How does a small protein hold a surface that is greasy in one place and strongly charged in the next? That is the problem posed by this site on a universal stress protein family protein from Bacteroidota. Phenylalanines, leucines and an isoleucine offer hydrophobic ground, arginines and lysines ring it with positive charge, and the loops between expose backbone that can hydrogen-bond. A binder has to bury grease, answer charge and satisfy polar groups all at once. All structures and rankings here are computed from interface scores; no experiment has tested them.

The target's sequence: MKKILIPTDFTVESLQLIEYGILNYPNTKLDVVLVHGHRMPENKWGVINFSCKRQISNLTKENFIEAKNNFINEHKSEINSIELDLFTGINSVAFKNFCKQHQVEDAIIPKDQFLIFAHKNSFDPTFFMKRNIKNVVEVHLENPNREISRKKFSISNLLNL

The starting binder, a three-helix miniprotein of 63 residues: MSFDEIYKALEIYAKQQGRQARFYRDILNEIQRHYDSGDPAQIKEAWEIMQDLVDEFLERDQQ

The predicted pose of the binder on its target:
């Protein structure tokens, strides 16, 4: 049994990343943790009333939950469980604690901008995953919404590269 | 390029990342805090995080 961390934007399409988990870990059943970055509310009332469970419910549509359940049923020989969680920290120490709590040392992440984080408090946790996880597999997935040319605002130009 | 020059370049780029801009600003604030500590180990960490952010932004430009 191996536990792996995979980022999600809570779309049905993001479940595709779990298939790469199956391919990269063929000799063991997987416990999958789907992680979504989510900032804590800025105001005191928001922080006091914040619930990860409630916010996951707010961010997930029924079609995503149904697809997740169908996915696990279709892959019973490869997948033991799929768990959802939010990462709400702001630094690597918080992220290392998150990984310790979940007992994960392995991750599958998309290399491109495959995932879309549309909610104002959502963020892509892969920056922390790349930096803090022992074994990271980056996978290339097509992004049909790729933008053309960013020379005027490219980081290379800003750094004089 | 100096720390301040690289930091400003990353800050300019980060502001143009839409909904992700606040996330990248939080990372930049962490970099600055480590650097301003004066502690050699934290300054090393600041440069390491800085490099990771440069690499992240270079990848975003390729997409």
């Amino acid at each position: 049994m191996k536990k792996i961390l995979i980022p999600t934007d809570f779309t049905v399409e993001s479940l595709q990343l779990i298939e790469y988990g199956i391919l990269n870990y063929p000799n063991t059943k997987l416990d999958v943790v789907l992680v979504h970055g989510h900032r804590m509310p800025e105001n005191k009332w928001g922080v006091i009333n914040f619930s990860c469970k409630r916010q996951i419910s707010n961010l997930t549509k029924e079609n995503f939950i149904e697809a997740k359940n169908n996915f696990i049923n279709e892959h019973k020989s490869e997948i033991n469980s799929i768990e959802l969680d939010l990462f709400t920290g702001i630094n690597s120490v918080a992220f290392k604690n998150f990984c310790k709590q979940h007992q994960v040392e392995d991750a599958i992440i998309p290399k491109d901008q495959f995932l879309i984080f549309a909610h104002k408090n959502s963020f892509d946790p892969t920056f922390f995953m790349k930096r803090n996880i022992k074994n990271v597999v980056e996978v290339h997935l097509e992004n049909p919404n790729r933008e053309i040319s960013r020379k005027k605002f490219s980081i290379s130009n800003l750094l004089n590269l | 390029m100096s720390f301040d020059e690289i930091y400003k370049a990353l800050e300019i780029y980060a502001k143009q990342q839409g909904r992700q801009a606040r996330f990248y600003r939080d990372i930049l604030n962490e970099i600055q805090r480590h650097y301003d500590s004066g502690d050699p180990a934290q300054i090393k960490e600041a440069w390491e995080i800085m490099q990771d952010l440069v690499d992240e932004f270079l990848e975003r430009d390729q997409q």

In the starting model, helix 1 lies on the target's Ile155, Leu158 and Leu159. Helix 2 runs past Phe123, Phe127 and Arg39, and helix 3 spans Phe127, Lys130, Arg131 and Ile155. Each variant below is compared with the running best, which at first is this starting design.

The first variant is F23V+R60S. Binder Phe23, on helix 2, packs against the target's Phe123, Phe127 and Phe128. Binder Arg60, near the end of helix 3, packs on the target's Gln113 and hydrogen-bonds to it through its own backbone. What happens when both side chains shrink?

Result: the variant ranks far worse, and the running best stays. The model gives no dependable placement for either new residue. A likely reason is lost contact area, since valine is smaller than phenylalanine and has no ring, but the two mutations cannot be separated.

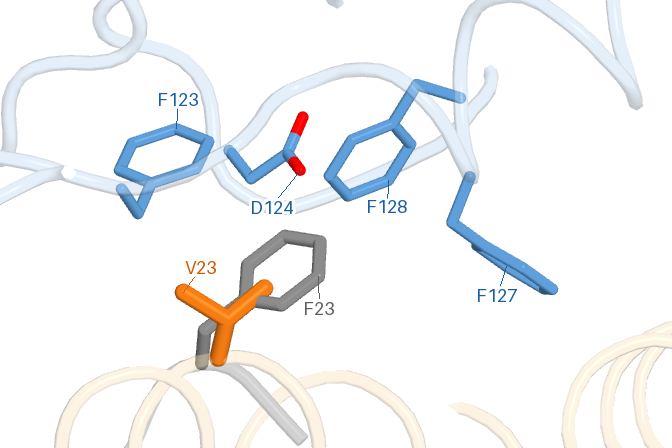
F23V, with the old side chain in gray, the new one in orange and the target's residues, including Phe123, Phe127 and Phe128, in blue. Each close-up shows one of several predicted models, with close polar atoms joined by dashes; the text counts only contacts that most of the models share.

Next to Phe23 on helix 2, binder Arg22 forms a salt bridge with the target's Glu42 while sitting close to the like-charged Arg39. The mutation is R22K. Does another positive side chain serve as well here?

Result: it ranks worse, so Arg22 stays. The new contacts are not reliably modelled. Lysine keeps the positive charge beside Arg39 and so probably relieves nothing there; why it falls below arginine, the contacts do not show.

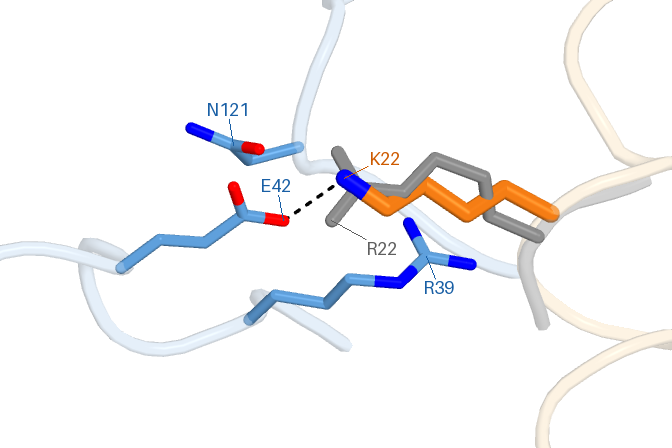
R22K beside the target's Arg39, Glu42 and Asn121.

At the end of helix 3, binder Asp61 packs on the target's Ser154 and Ile155, and its side chain hydrogen-bonds to the backbone of Ile155. How does D61Y, which brings in a large aromatic ring, compare?

Result: this variant ranks worse and is not kept. Tyrosine's position is uncertain in the model. The probable cost is the replacement of a small, charged side chain by a much bulkier neutral one where the aspartate had a backbone partner.

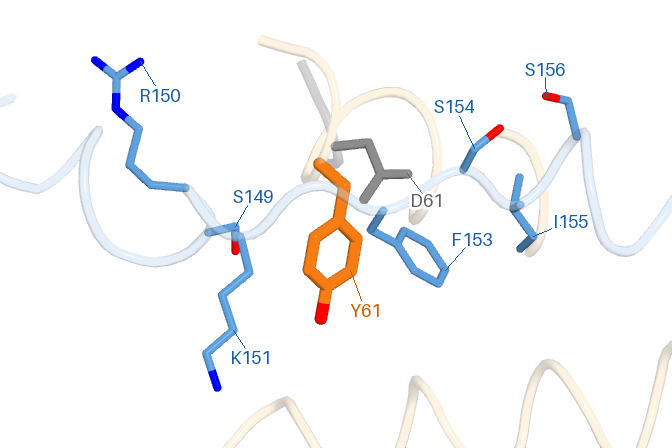
D61Y among target residues that include Phe153, Ser154 and Ile155.

Now take Q20R+D52Q. Binder Gln20, on helix 2, hydrogen-bonds to the backbone of the target's Phe117 and Asp124. Binder Asp52, on helix 3, packs on Phe127 and forms a salt bridge with Arg131. Can one charge be added and another removed without harm?

Result: the variant ranks about the same, and the running best is left unchanged. Arg20 forms salt bridges with the target's Asp112 and Asp124, while Gln52 still packs on Phe127 and hydrogen-bonds to its backbone. Binder Glu48 picks up a salt bridge with Arg131, but binder Glu56 loses its own with Lys130. These gains and losses plausibly cancel.

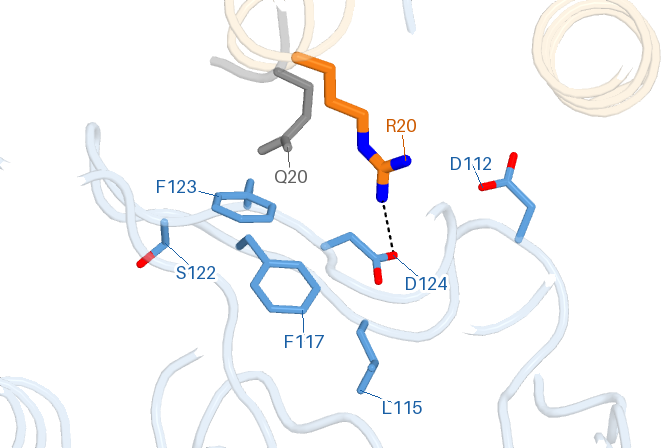
Q20R near target residues that include Asp112, Phe117 and Asp124.

Binder Asp61 comes up again, with the same contacts to Ser154 and Ile155, this time as D61L. Would a greasy side chain do better against the target's isoleucine?

Result: it ranks worse, and Asp61 remains. No trustworthy contacts can be read for the leucine. Leucine cannot make a side-chain hydrogen bond, so the link to the backbone of Ile155 is presumably lost.

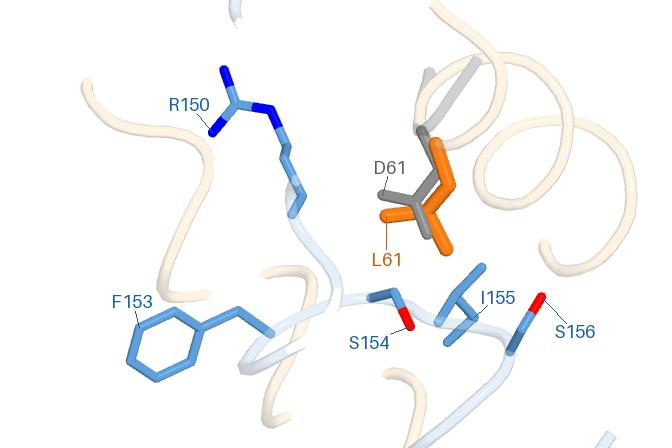
D61L, laid onto the earlier design's pose, near the target's Phe153, Ser154 and Ile155.

Midway along helix 2, binder Asp26 forms a salt bridge with the target's Arg39. D26N keeps nearly the same shape but removes the charge. How much does that charge matter?

Result: the variant ranks far worse, and the running best keeps Asp26. Although the asparagine's own contacts are not resolved with confidence, the size match points to charge: a neutral side chain cannot pair with Arg39 as aspartate does.

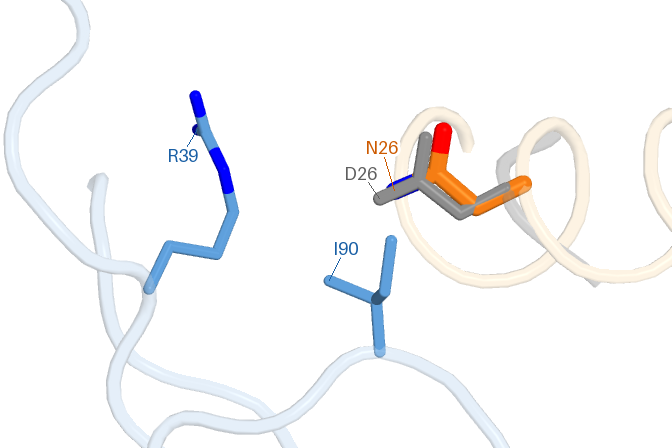
D26N with the target's Arg39 and Ile90.

Consider Q20L+L53I. Binder Gln20 holds the backbone of the target's Phe117 and Asp124, and binder Leu53, on helix 3, packs on Phe127. One mutation removes polarity; the other only reshapes a hydrophobic side chain. What is the combined effect?

Result: it ranks far worse and is dropped. Neither new side chain has a settled position. Leucine's inability to hydrogen-bond at position 20 is a reasonable suspect, but L53I may share the blame.

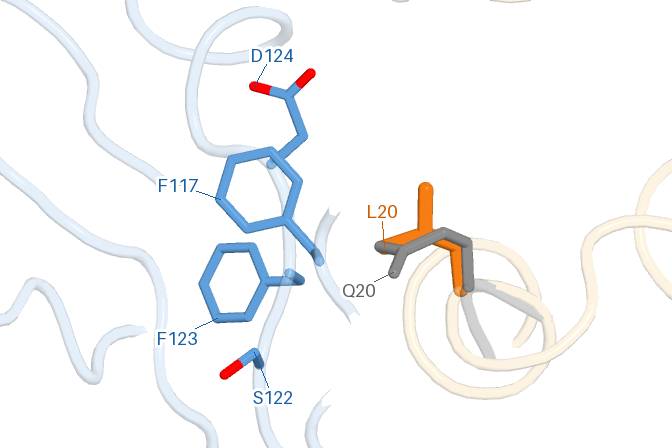
Q20L, laid onto the earlier design's pose, near the target's Phe117, Ser122, Phe123 and Asp124.

The pair R22Q+F23H changes two neighbors on helix 2. Binder Arg22 touches the target's Arg39 and Glu42, with a salt bridge to the latter; binder Phe23 packs on Phe123, Phe127 and Phe128. What follows from giving up a charge and making the aromatic ring polar?

Result: this variant ranks better and becomes the running best, carrying both mutations forward. Gln22 still packs on Arg39. His23 packs on Phe123 and Phe128 and adds a hydrogen bond to the backbone of Asp124. Likely, histidine serves both the greasy and the polar surroundings while glutamine removes a like charge from beside Arg39, though the two effects are not isolated.

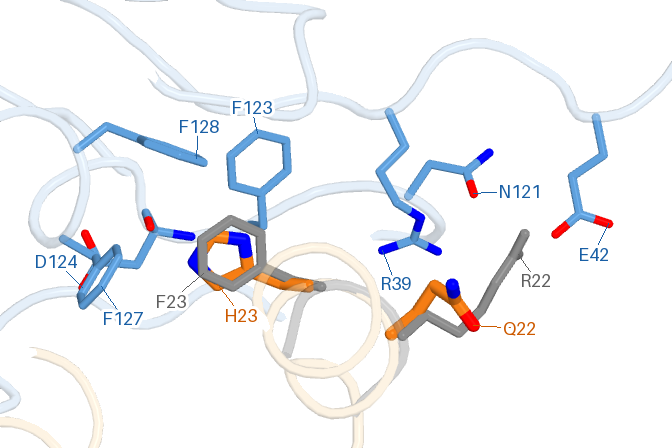
F23H and R22Q among target residues that include Arg39, Glu42, Phe123 and Asp124.

On helix 3, binder Glu56 packs on the target's Phe127 and forms a salt bridge with Lys130. E56D keeps the charge but shortens the side chain. Is charge alone enough?

Result: the variant ranks far worse, so Glu56 stays. Asp56 still packs on Phe127, but the salt bridge is gone, and binder Arg60 no longer packs on Gln113. The shorter side chain probably falls short of Lys130.

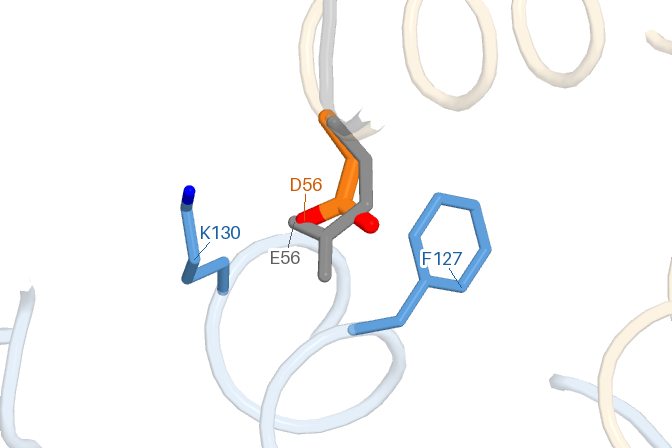
E56D with the target's Phe127 and Lys130.

Toward the far end of helix 2, binder Glu30 packs on the target's Asn91. E30I replaces it with a branched hydrophobic residue. Does this edge of the site welcome grease?

Result: it ranks far worse and is set aside. The isoleucine has no clear set of contacts. A plausible cause is polarity, because isoleucine offers nothing for the polar side chain of Asn91 to bond with.

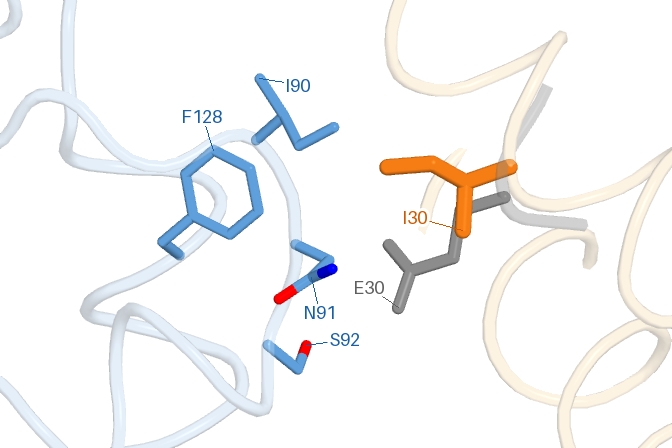
E30I near the target's Ile90, Asn91, Ser92 and Phe128.

In the loop between helices 1 and 2, binder Arg19 packs on the target's Ala118, and its side chain hydrogen-bonds to the backbone there. R19N offers a shorter, neutral side chain. Is the long one needed?

Result: this variant ranks far better and is the new running best, now with R19N, R22Q and F23H. Asn19 keeps the hydrogen bond to the backbone of Ala118 without the packing. Binder Gln63 gains packing on Gln113, while binder Asp26 loses its packing on Ile90. Perhaps the compact amide does the same polar job with less long, flexible chain to hold in place.

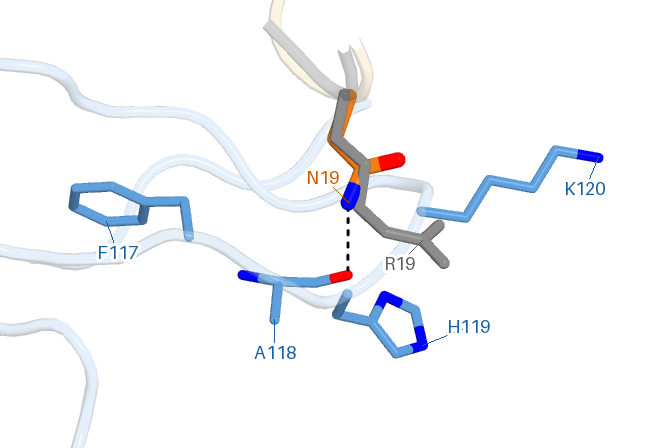
R19N near the target's Phe117, Ala118, His119 and Lys120.

Binder Glu48, on helix 3, only just reaches the target's Arg131. The mutation E48R reverses its charge. Does such a marginal contact matter?

Result: the variant ranks far worse, and Glu48 is retained. The arginine's contacts are not dependable, but placing a positive charge near Arg131 likely brings repulsion in place of attraction.

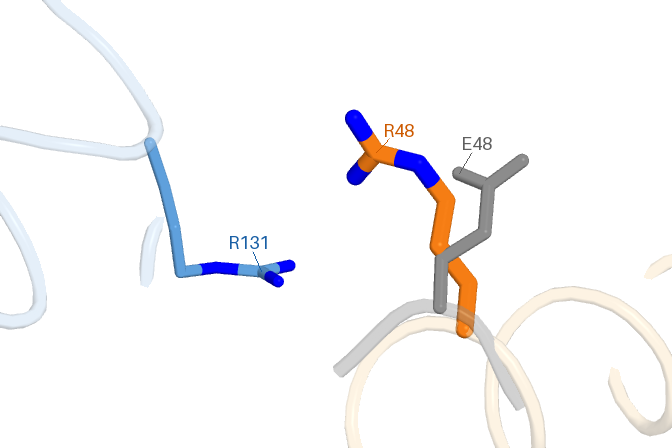
E48R beside the target's Arg131.

In Y13M+D26T, binder Tyr13, on helix 1, starts out packed on the target's Lys151, Ser154, Ile155 and Leu158. Binder Asp26 now makes only slight contact with Arg39 and Ile90. Can a flexible thioether and a small neutral side chain stand in?

Result: it ranks far worse, and the running best does not change. Neither replacement is placed with any certainty. Both the lost aromatic ring and the lost negative charge could contribute, and this variant cannot say which weighs more.

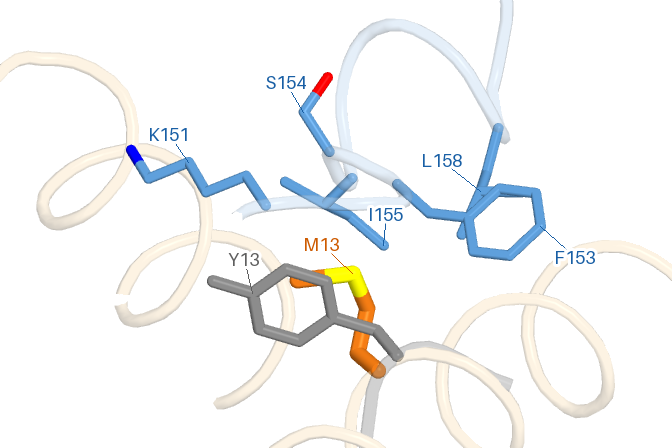
Y13M among the target's Lys151, Phe153, Ser154, Ile155 and Leu158.

Binder Arg60 now packs on the target's Gln113 and hydrogen-bonds to it through both side chain and backbone. What does R60N, with its shorter amide, preserve?

Result: the variant ranks worse, so Arg60 stays. Asn60 keeps the packing and the side-chain hydrogen bond, but the one from the binder's backbone disappears, which may be the cost. Binder Glu30 gains hydrogen bonds to Ser92, yet these do not rescue the ranking.

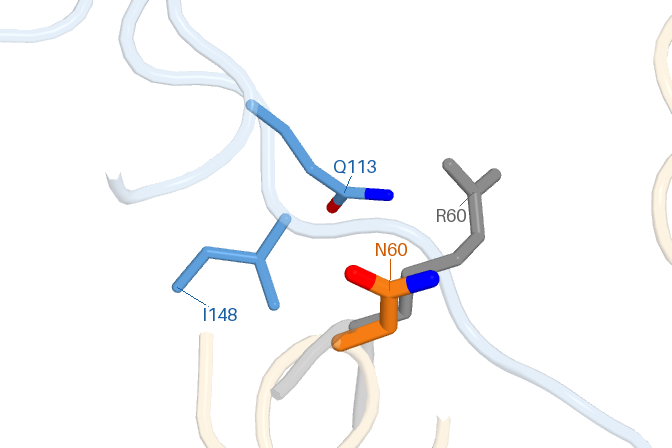
R60N with the target's Gln113 and Ile148.

The next variant, H23I+Q63R, touches both ends of the interface. Binder His23 packs on Phe123 and Phe128 and hydrogen-bonds to the backbone of Asp124. Binder Gln63, at the chain's end, packs on Asp112 and Gln113 and hydrogen-bonds to Asp112. How do a purely hydrophobic residue and a new positive charge fare?

Result: it ranks worse and is not adopted. Ile23 keeps the phenylalanine contacts but loses the hydrogen bond. Arg63 leaves Asp112 and Gln113 and packs on Arg146, a like charge. Either change could be responsible.

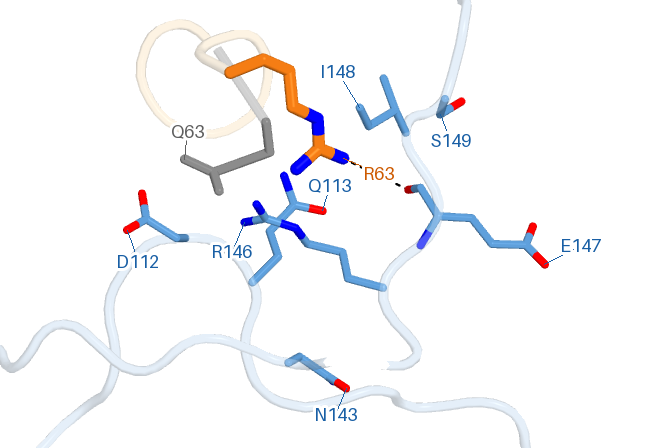
Q63R near target residues that include Asp112, Gln113 and Arg146.

Binder Arg33, on helix 2, has no steady contact with the target. R33Q removes its charge. Can a residue that touches nothing affect the ranking?

Result: the variant ranks better and becomes the running best. Gln33 makes no steady contact either. Elsewhere, binder Asp26 packs on Ile90 and Glu30 hydrogen-bonds to Ser92, but similar gains accompany R60N, which ranks worse. The contacts therefore do not explain this improvement.

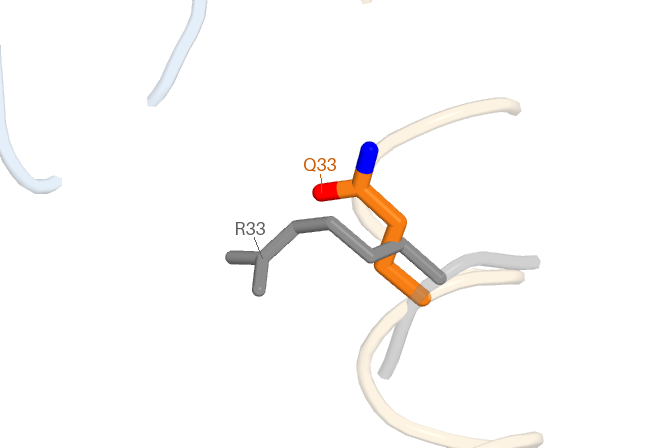
R33Q, with no target residue close enough to be drawn.

The overall best design is thus the start plus R19N+R22Q+F23H+R33Q, and it ranks far better than the start. Its sequence: MSFDEIYKALEIYAKQQGNQAQHYRDILNEIQQHYDSGDPAQIKEAWEIMQDLVDEFLERDQQ

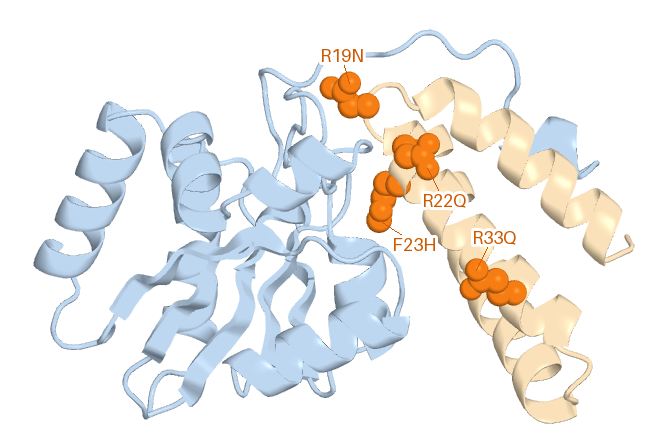
The whole final complex, with the target in pale blue, the binder in pale orange and the side chains that differ from the start as orange spheres.

What, then, do the predictions favor against this target? On helix 1, they favor keeping Tyr13 against Ile155 and Leu158, though its only test came paired with D26T. On helix 2, position 23 seems to want an aromatic ring, best here as histidine, which adds a polar contact; valine and isoleucine both fall short, each in a paired variant. Position 20 tolerates glutamine or arginine but probably not leucine, and position 22 does better with neutral glutamine than with lysine, as far as a paired change can show. Asp26 should keep its negative charge near Arg39, and Glu30 its polar end near Asn91 and Ser92.

On helix 3, acids suit the target's basic patch: Glu48 should not become positive, and Glu56 needs its full length as well as its charge. Asp61 is best left small and acidic beside Ile155, and Arg60 is best kept at Gln113. In the loop, a short amide at position 19 is enough to hold the backbone of Ala118. Above all, the predictions warn against grease where a side chain is hydrogen-bonding, and against positive charge placed beside the target's arginines.